The target was a DUF448 domain-containing protein from the Terrabacteria group.

Target sequence: MDEQKIIRKCTACSKELSRDKLIKITVNNQKEVEIMPDSKFFGRSAYICKDIDCIEKAFKKGRIFKILKIKQDETLKEKIRAVLEN

Starting nanobody, numbered sequentially along the chain: QVQLVESVGGLVQPGDSLRLSCAASGPGFRLLNLAWFRQVPGKEREFVSHIDVLDTTNYADSVEGRFTISRDSAKRTVYLQMNTLAPEDTAAYYCAATGRIIYNVDRVGGYQSWGQGTLVTVSS

A model of the two together, with the target as the first chain:
């Protein structure tokens, strides 16, 4: 009775999906970035479909870095892509 | 969940060398930032060394030039080569890992996984 689907929009394709079908990326107040964060890691979040095309789109022209308001980082894309390997 | 297990430490003499290893289990080793910290009883954990996913290394001033951090992705292991050991290096040594992107590599709170610690004693 108390369960409710939480819907979020993919940063890349704008499709609305259940949160559990998306990759969540969060930046905290220390500017640390966690992919698929646990419940104790709070901050600004973005969501991307679990799909290589959406991941590539999210990184075009630095889009994901602008949305999260963080500096460019050479490792973020590969860390996000690793979610698909599970 | 990454699990970390340090090698057995040891008792050594001043000037000796010792190599610690830390085996990681779980997925994603190549994407981890890895670090060593140490702790003397009654004091806070102290940063020793860090290696990022691009193999860029950082060292505490007190160990730079004497200690070397490295890793072997095939063995899923991070190492700390400790040369020219002194009594001041006596501590419990901990390996640590995080999948986060972090800026302050010496901050304990940035690390998500920790080993149980291993004692290194340098006789006085």
């Amino acid at each position: 009775m108390d369960e409710q689907k939480i819907i979020r929009k993919c940063t890349a394709c704008s499709k609305e999906l259940s949160r559990d079908k998306l990759i969540k990326i969060t930046v905290n107040n220390q500017k640390e970035v966690e992919i698929m964060p646990d419940s104790k890691f709070f901050g600004r979040s973005a969501y991307i479909c679990k799909d290589i095309d959406c991941i590539e789109k999210a990184f075009k022209k630095g889009r994901i870095f602008k949305i999260l308001k963080i500096k460019q980082d050479e490792t973020l894309k590969e860390k996000i892509r690793a979610v698909l390997e599970n | 969940q990454v699990q970390l297990v340090e090698s057995v430490g040891g008792l050594v003499q001043p000037g000796d060398s010792l190599r610690l290893s830390c085996a990681a289990s779980g997925p994603g080793f190549r994407l981890l930032n890895l670090a060593w910290f140490r702790q003397v009883p009654g004091k806070e954990r102290e940063f020793v060394s860090h290696i990022d996913v691009l193999d860029t290394t950082n060292y505490a001033d007190s160990v730079e030039g004497r200690f070397t951090i490295s890793r072997d992705s095939a063995k899923r292991t991070v190492y700390l080569q400790m040369n020219t050991l002194a009594p001041e290096d006596t501590a419990a040594y901990y390996c640590a890992a995080t999948g986060r992107i972090i800026y302050n590599v010496d901050r304990v709170g940035g690390y998500q996984s920790w080993g149980q610690g291993t004692l290194v004693t340098v006789s006085s």

All structures and outcomes here were computed by a predictive model, and none was tested experimentally.

## Mutant 1: positions 54 and 103

The starting nanobody was the first template. L54M replaced a CDR2 leucine lying against the target's Glu74 and Thr75, and Y103M replaced a CDR3 tyrosine resting on target Lys31. The pair was predicted to diminish binding greatly and was dropped.

Met103 still reached target Lys31, but Met54 only grazed Thr75, and the binder's Leu31 lost its packing against target Lys79. Flexible methionines may have supported the interface less well, though neither edit could be blamed alone.

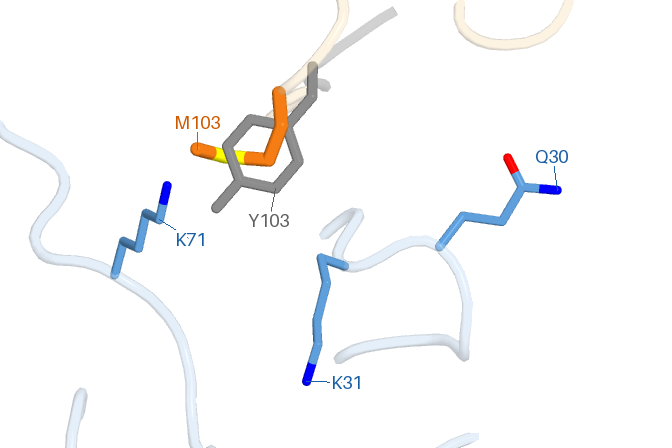
Y103M beside target Gln30, Lys31 and Lys71, with the old side chain gray, the new one orange and target residues blue. Throughout, dashed lines are the polar contacts of just the one model drawn; the text counts only contacts that most of the models share.

## Mutant 2: positions 103, 107 and 112

Y103Q, R107T and Q112G changed CDR3 residues facing a target strand: Tyr103 rested on its Lys31, Arg107 formed a salt bridge with its Glu32, and Gln112 hydrogen-bonded to its Glu34. The modelled interaction got weaker, so the template stayed.

Gln103 kept the lysine contact, while Thr107 and Gly112 made no lasting contact. Both were probably too short to reach the glutamates.

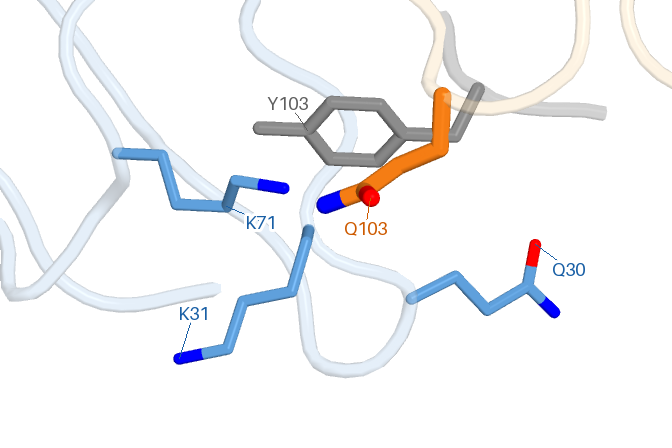
Y103Q with target Gln30, Lys31 and Lys71.

## Mutant 3: positions 99 and 101

G99D altered a CDR3 glycine whose backbone hydrogen-bonded to target Lys79. I101M altered an isoleucine that paired backbone to backbone with target Val33 and nestled among Val33, Asp73, Leu76 and Lys79. By the model, this mutant was far less likely to bind, and it was discarded.

The backbone bonds survived, but Asp99 put a negative charge near target Glu34, and Met101 no longer packed against Lys79. Repulsion and a poorer fit were both plausible causes.

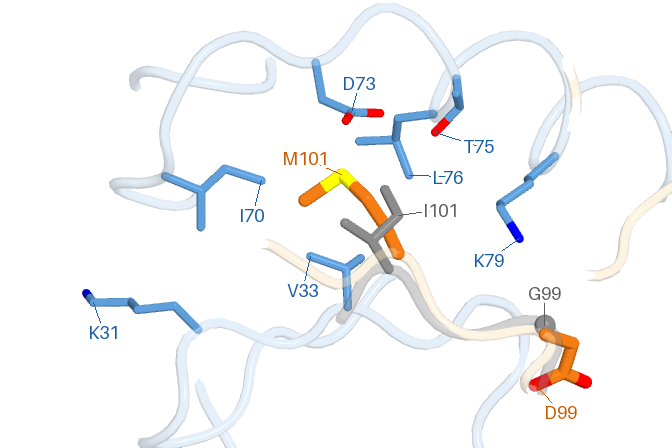
I101M and G99D with target Val33, Asp73, Leu76 and Lys79.

## Mutant 4: positions 31 and 101

L31P replaced the CDR1 leucine that touched Glu78 and Lys79 on a target helix and bonded to Lys79 through its backbone. I101A shortened the side chain between target Val33 and Leu76. Predicted binding fell sharply, and neither edit was kept.

The model could not place this mutant reliably. Alanine may have underfilled the hydrophobic site, and proline may have distorted CDR1.

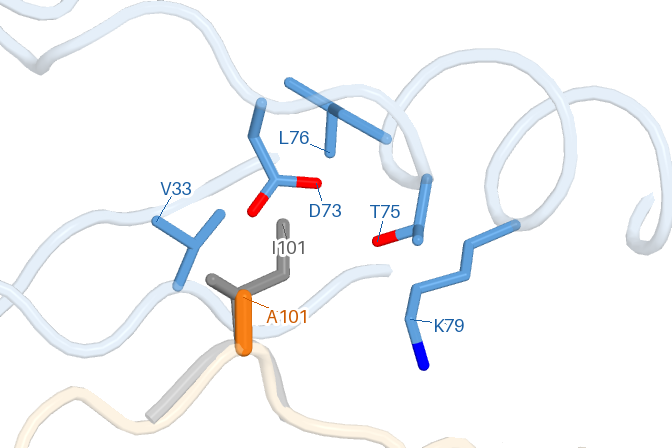
I101A, overlaid on the template's pose, with target Val33, Asp73, Leu76 and Lys79.

## Mutant 5: positions 54, 100 and 112

L54N changed the leucine on target Glu74 and Thr75, and Q112K the glutamine bonded to target Glu34. R100N removed a CDR3 arginine that formed salt bridges with target Glu32 and Glu34 and lay against Val33 and Phe41. The modelled interaction became much weaker, leaving the template in place.

No dependable pose emerged. The arginine was a likely contributor, since asparagine has neither its charge nor its reach.

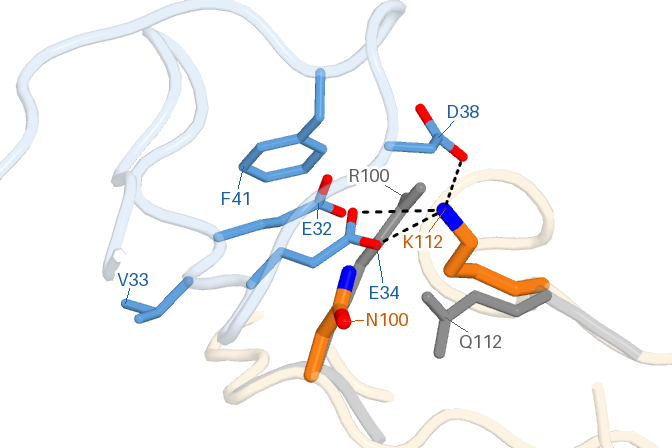
R100N and Q112K with target Glu32, Val33, Glu34 and Phe41.

## Mutant 6: positions 100 to 102

R100P, I101V and I102P rewrote the stretch running along the target strand, where the old residues touched Glu32, Val33 and Glu34. Together they were predicted to diminish binding severely and were set aside.

The binding mode was left uncertain. Prolines on both sides of position 101 could have disrupted its backbone pairing with target Val33, and the arginine's charge was gone too. The valine's own effect could not be judged.

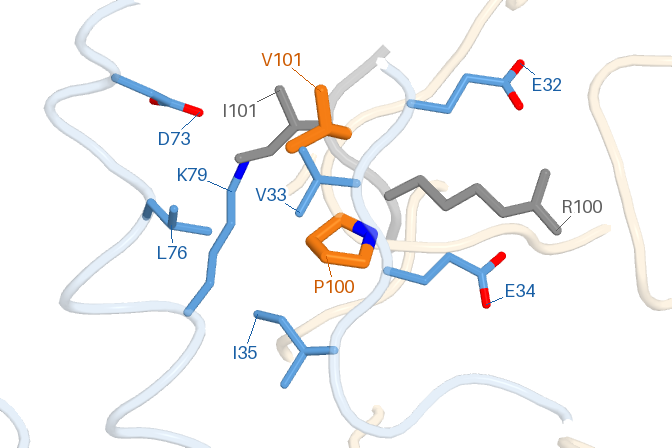
I101V and R100P with target Glu32, Val33, Glu34 and Leu76.

## Mutant 7: positions 100 and 112

R100N removed the arginine spanning target Glu32 and Glu34, while Q112R put an arginine in place of the glutamine bonded to Glu34. The model rated binding much less likely, and the template was retained.

There was no trustworthy pose to inspect. Like lysine before it, arginine at 112 did not rescue a mutant carrying R100N, suggesting that the placement of the positive charge mattered.

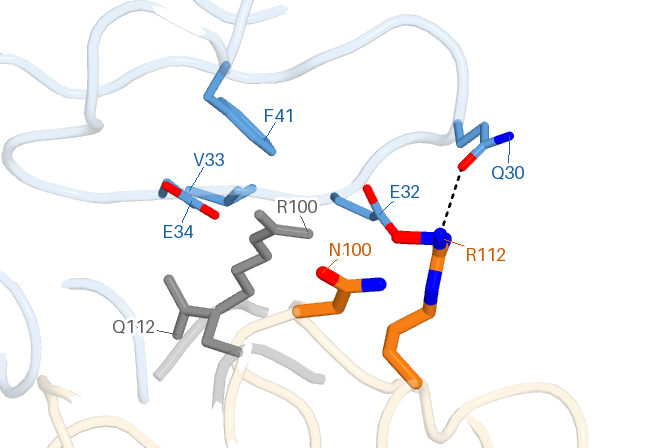
R100N and Q112R with target Glu32, Glu34 and Phe41.

## Mutant 8: positions 54, 101 and 103

L54R, I101S and Y103D replaced the side chains that packed on target Glu74 and Thr75, on Val33 and Leu76, and on Lys31, respectively. A large drop in predicted binding ruled this combination out.

The model found no convincing arrangement. Small, polar serine probably suited the hydrophobic site poorly, and aspartate lacked tyrosine's broad packing surface, but the individual effects were not separable.

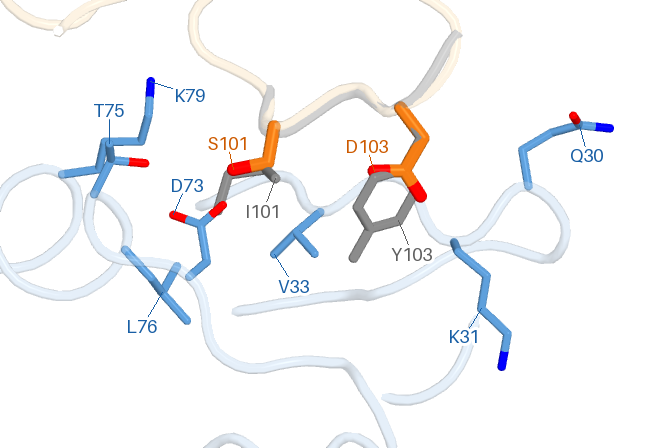
I101S and Y103D, overlaid on the template's pose, with target Lys31, Val33, Asp73 and Leu76.

## Mutant 9: positions 52 and 101

D52N neutralized a CDR2 aspartate that had no consistent target contact. I101V trimmed the isoleucine seated among target Val33, Asp73, Leu76 and Lys79. These edits were predicted to boost binding, and the mutant became the template.

Val101 preserved the isoleucine's contacts, and Asn52 brushed target Thr75. The binder's Asn33 gained a hydrogen bond to Lys79, its Tyr103 reached Asp73, and its Leu31 shifted from Glu78 to Ala82. Valine's branched shape evidently still fitted, and shedding a negative charge near target Glu74 may have helped.

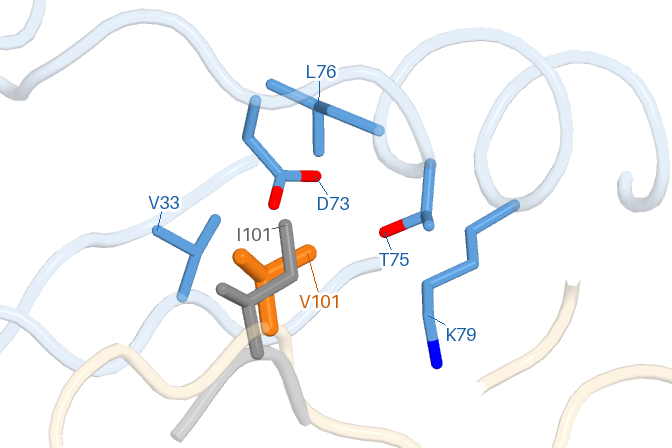
I101V with target Val33, Asp73, Leu76 and Lys79.

## Mutant 10: positions 31 and 102

L31M changed the leucine that now touched target Ala82 and bonded through its backbone to Lys79. I102L changed the isoleucine on target Glu32. The modelled interaction was essentially unchanged, so the template stood.

Met31 spread across target Glu78, Lys79 and Ala82, and Leu102 stayed on Glu32. However, the binder's Tyr103 lost its packing on Asp73 and a hydrogen bond to the Lys71 backbone. Gains and losses may have cancelled.

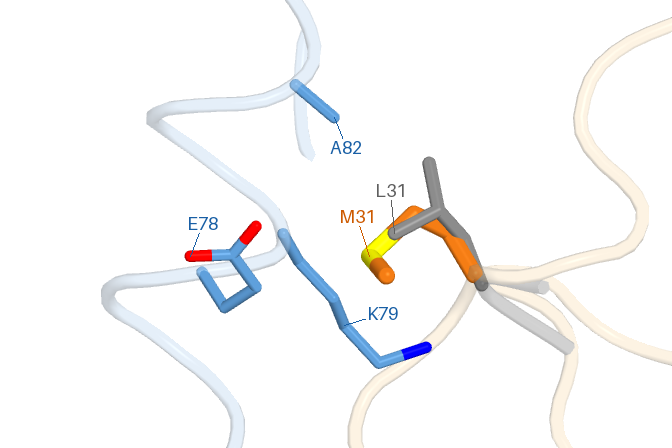
L31M with target Glu78, Lys79 and Ala82.

## Mutant 11: positions 103 and 110

Y103F removed the hydroxyl from the tyrosine that lay against target Lys31, Lys71 and Asp73 and bonded to the Lys71 backbone. G110A added a methyl group to a CDR3 glycine that skimmed target Glu32. By the model, the mutant was more likely to bind, and both edits were carried forward.

Phe103 gave up the hydrogen bond but kept the packing and added target Ile70, while Ala110 remained a marginal contact. The ring seemed to matter more than the hydroxyl, although alanine might also have steadied the loop.

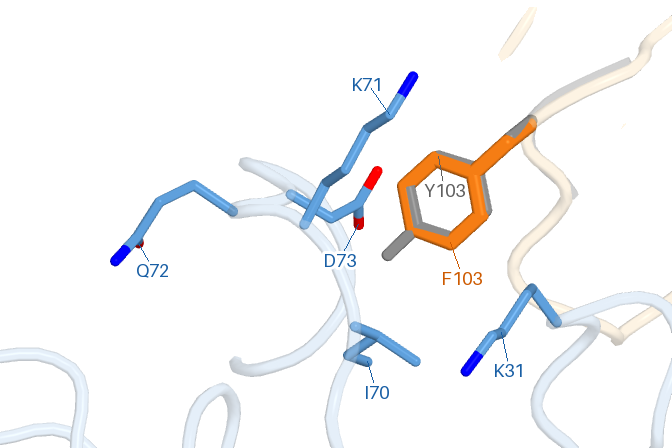
Y103F with target Lys31, Ile70, Lys71 and Asp73.

## Mutant 12: positions 100 and 107

R100A and R107G removed the arginines paired with target Glu32. Arg100 also engaged Val33, Glu34 and Phe41, and Arg107 touched Gln30. The modelled interaction got far weaker, and the edits were rejected.

Ala100 retained only a backbone bond to target Lys79, Gly107 had no stable contact, and the binder's Ile102 came away from Glu32. Leaving the strand's glutamates without positive partners probably accounted for much of the decline.

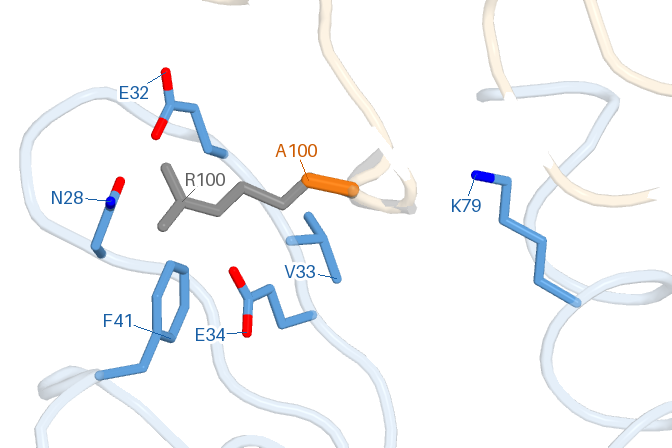
R100A with target Glu32, Glu34, Phe41 and Lys79.

## Mutant 13: positions 55 and 102

D55G replaced a CDR2 aspartate with no regular target partner, and I102P replaced the isoleucine on target Glu32. This pair was predicted to diminish binding substantially and went no further.

Neither new residue held a contact. The binder's Val101 lost target Leu76, and its Phe103 lost Ile70 and Asp73. With both neighbors affected, proline had probably bent this part of CDR3 out of shape.

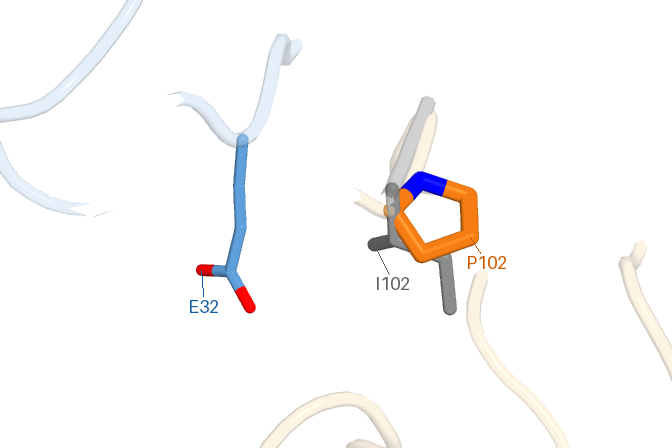
I102P beside target Glu32.

## Mutant 14: positions 101 and 102

V101A shrank the valine packed between target Val33 and Leu76, and I102E made the residue on target Glu32 acidic. Binding was far less likely by the model, so the template was kept.

No pose was credible. Alanine may again have left a cavity, and the new glutamate could have repelled target Glu32.

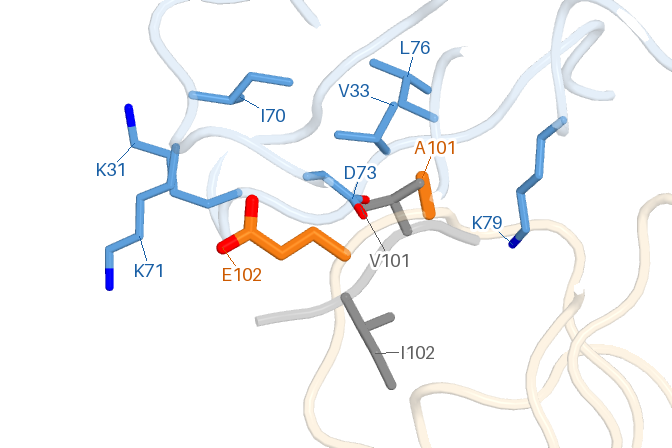
V101A and I102E with target Val33, Asp73, Leu76 and Lys79.

## Mutant 15: positions 31 and 99

L31E and G99N changed residues whose backbones bonded to target Lys79; the leucine also rested on Ala82. The modelled interaction weakened, and neither edit was adopted.

Those contacts all persisted, but the binder's Glu31 sat near target Glu85, making repulsion a likely cost. The contacts showed no specific penalty from Asn99.

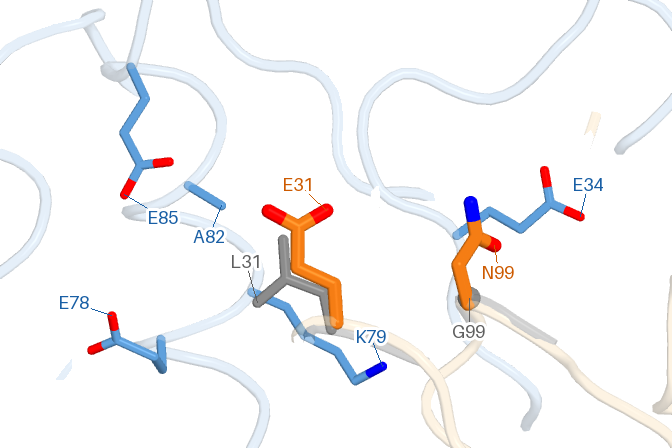
L31E and G99N with target Glu34, Lys79, Ala82 and Glu85.

## Mutant 16: positions 33, 53 and 54

N33D changed the CDR1 asparagine hydrogen-bonded to target Lys79. In CDR2, V53I enlarged the valine on target Thr75, and L54R replaced the leucine on Glu74 and Thr75. The combination was predicted to boost binding and became the template.

Asp33 formed a salt bridge with target Lys79, Ile53 extended over Thr75, Glu78 and Lys79, and Arg54 packed against Glu74. The binder's Asn52 gained a hydrogen bond to Glu74, while its Leu31 lost the backbone bond to Lys79. Better charge matching and fuller helix coverage may both have contributed. L54R had also appeared in mutant 8, which suggested that the accompanying edits drove that loss.

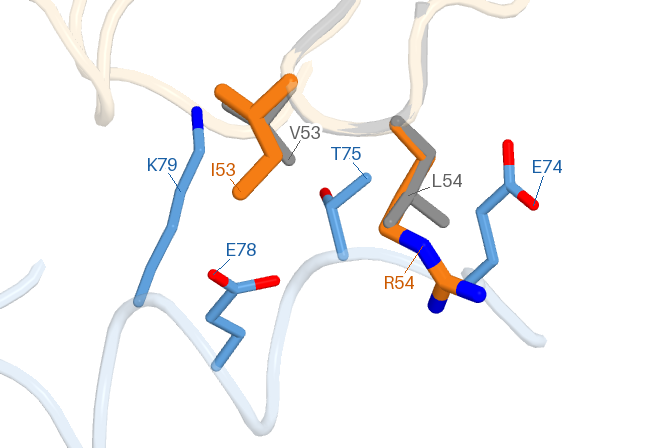
V53I and L54R with target Glu74, Thr75, Glu78 and Lys79.

## The resulting design

Mutant 16 was the best design overall, carrying N33D, D52N, V53I, L54R, I101V, Y103F and G110A. Its interface was modelled with confidence, and it was predicted to bind far better than the starting nanobody.

Final sequence: QVQLVESVGGLVQPGDSLRLSCAASGPGFRLLDLAWFRQVPGKEREFVSHINIRDTTNYADSVEGRFTISRDSAKRTVYLQMNTLAPEDTAAYYCAATGRVIFNVDRVGAYQSWGQGTLVTVSS

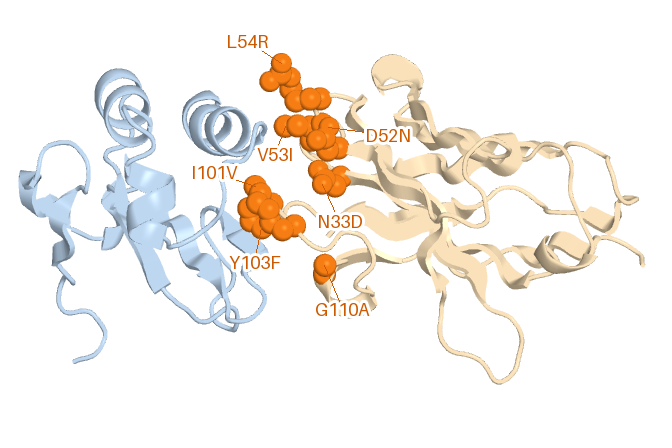
The final complex, with the target pale blue, the binder pale orange and side chains that differ from the start as orange spheres.

## What the predictions favored

Along the target strand, the predictions favored binder arginines at 100 and 107 for Glu32 and Glu34, with Gln112 also bonding to Glu34. Binder position 101 suited a branched hydrophobic residue, valine or isoleucine, paired with the Val33 backbone and packed toward Leu76. Isoleucine or leucine served at 102, and an aromatic ring at 103, with phenylalanine covering target Lys31, Ile70, Lys71 and Asp73.

On the helix side, the preferred design surrounded target Lys79 with the binder's Asp33, hydrophobic Leu31 and Ile53, and the backbones of Gly99 and Arg100. Its Arg30 paired with target Glu78 and Glu85, while its Asn52, Arg54 and Thr56 met Glu74.

The model disfavored mutants that lost Arg100, shrank position 101 to alanine or serine, introduced proline at 31, 100 or 102, or placed acids at 31, 99 or 102 near target glutamates. Because every mutant combined edits, these preferences remained inferences, firmest where a pattern recurred.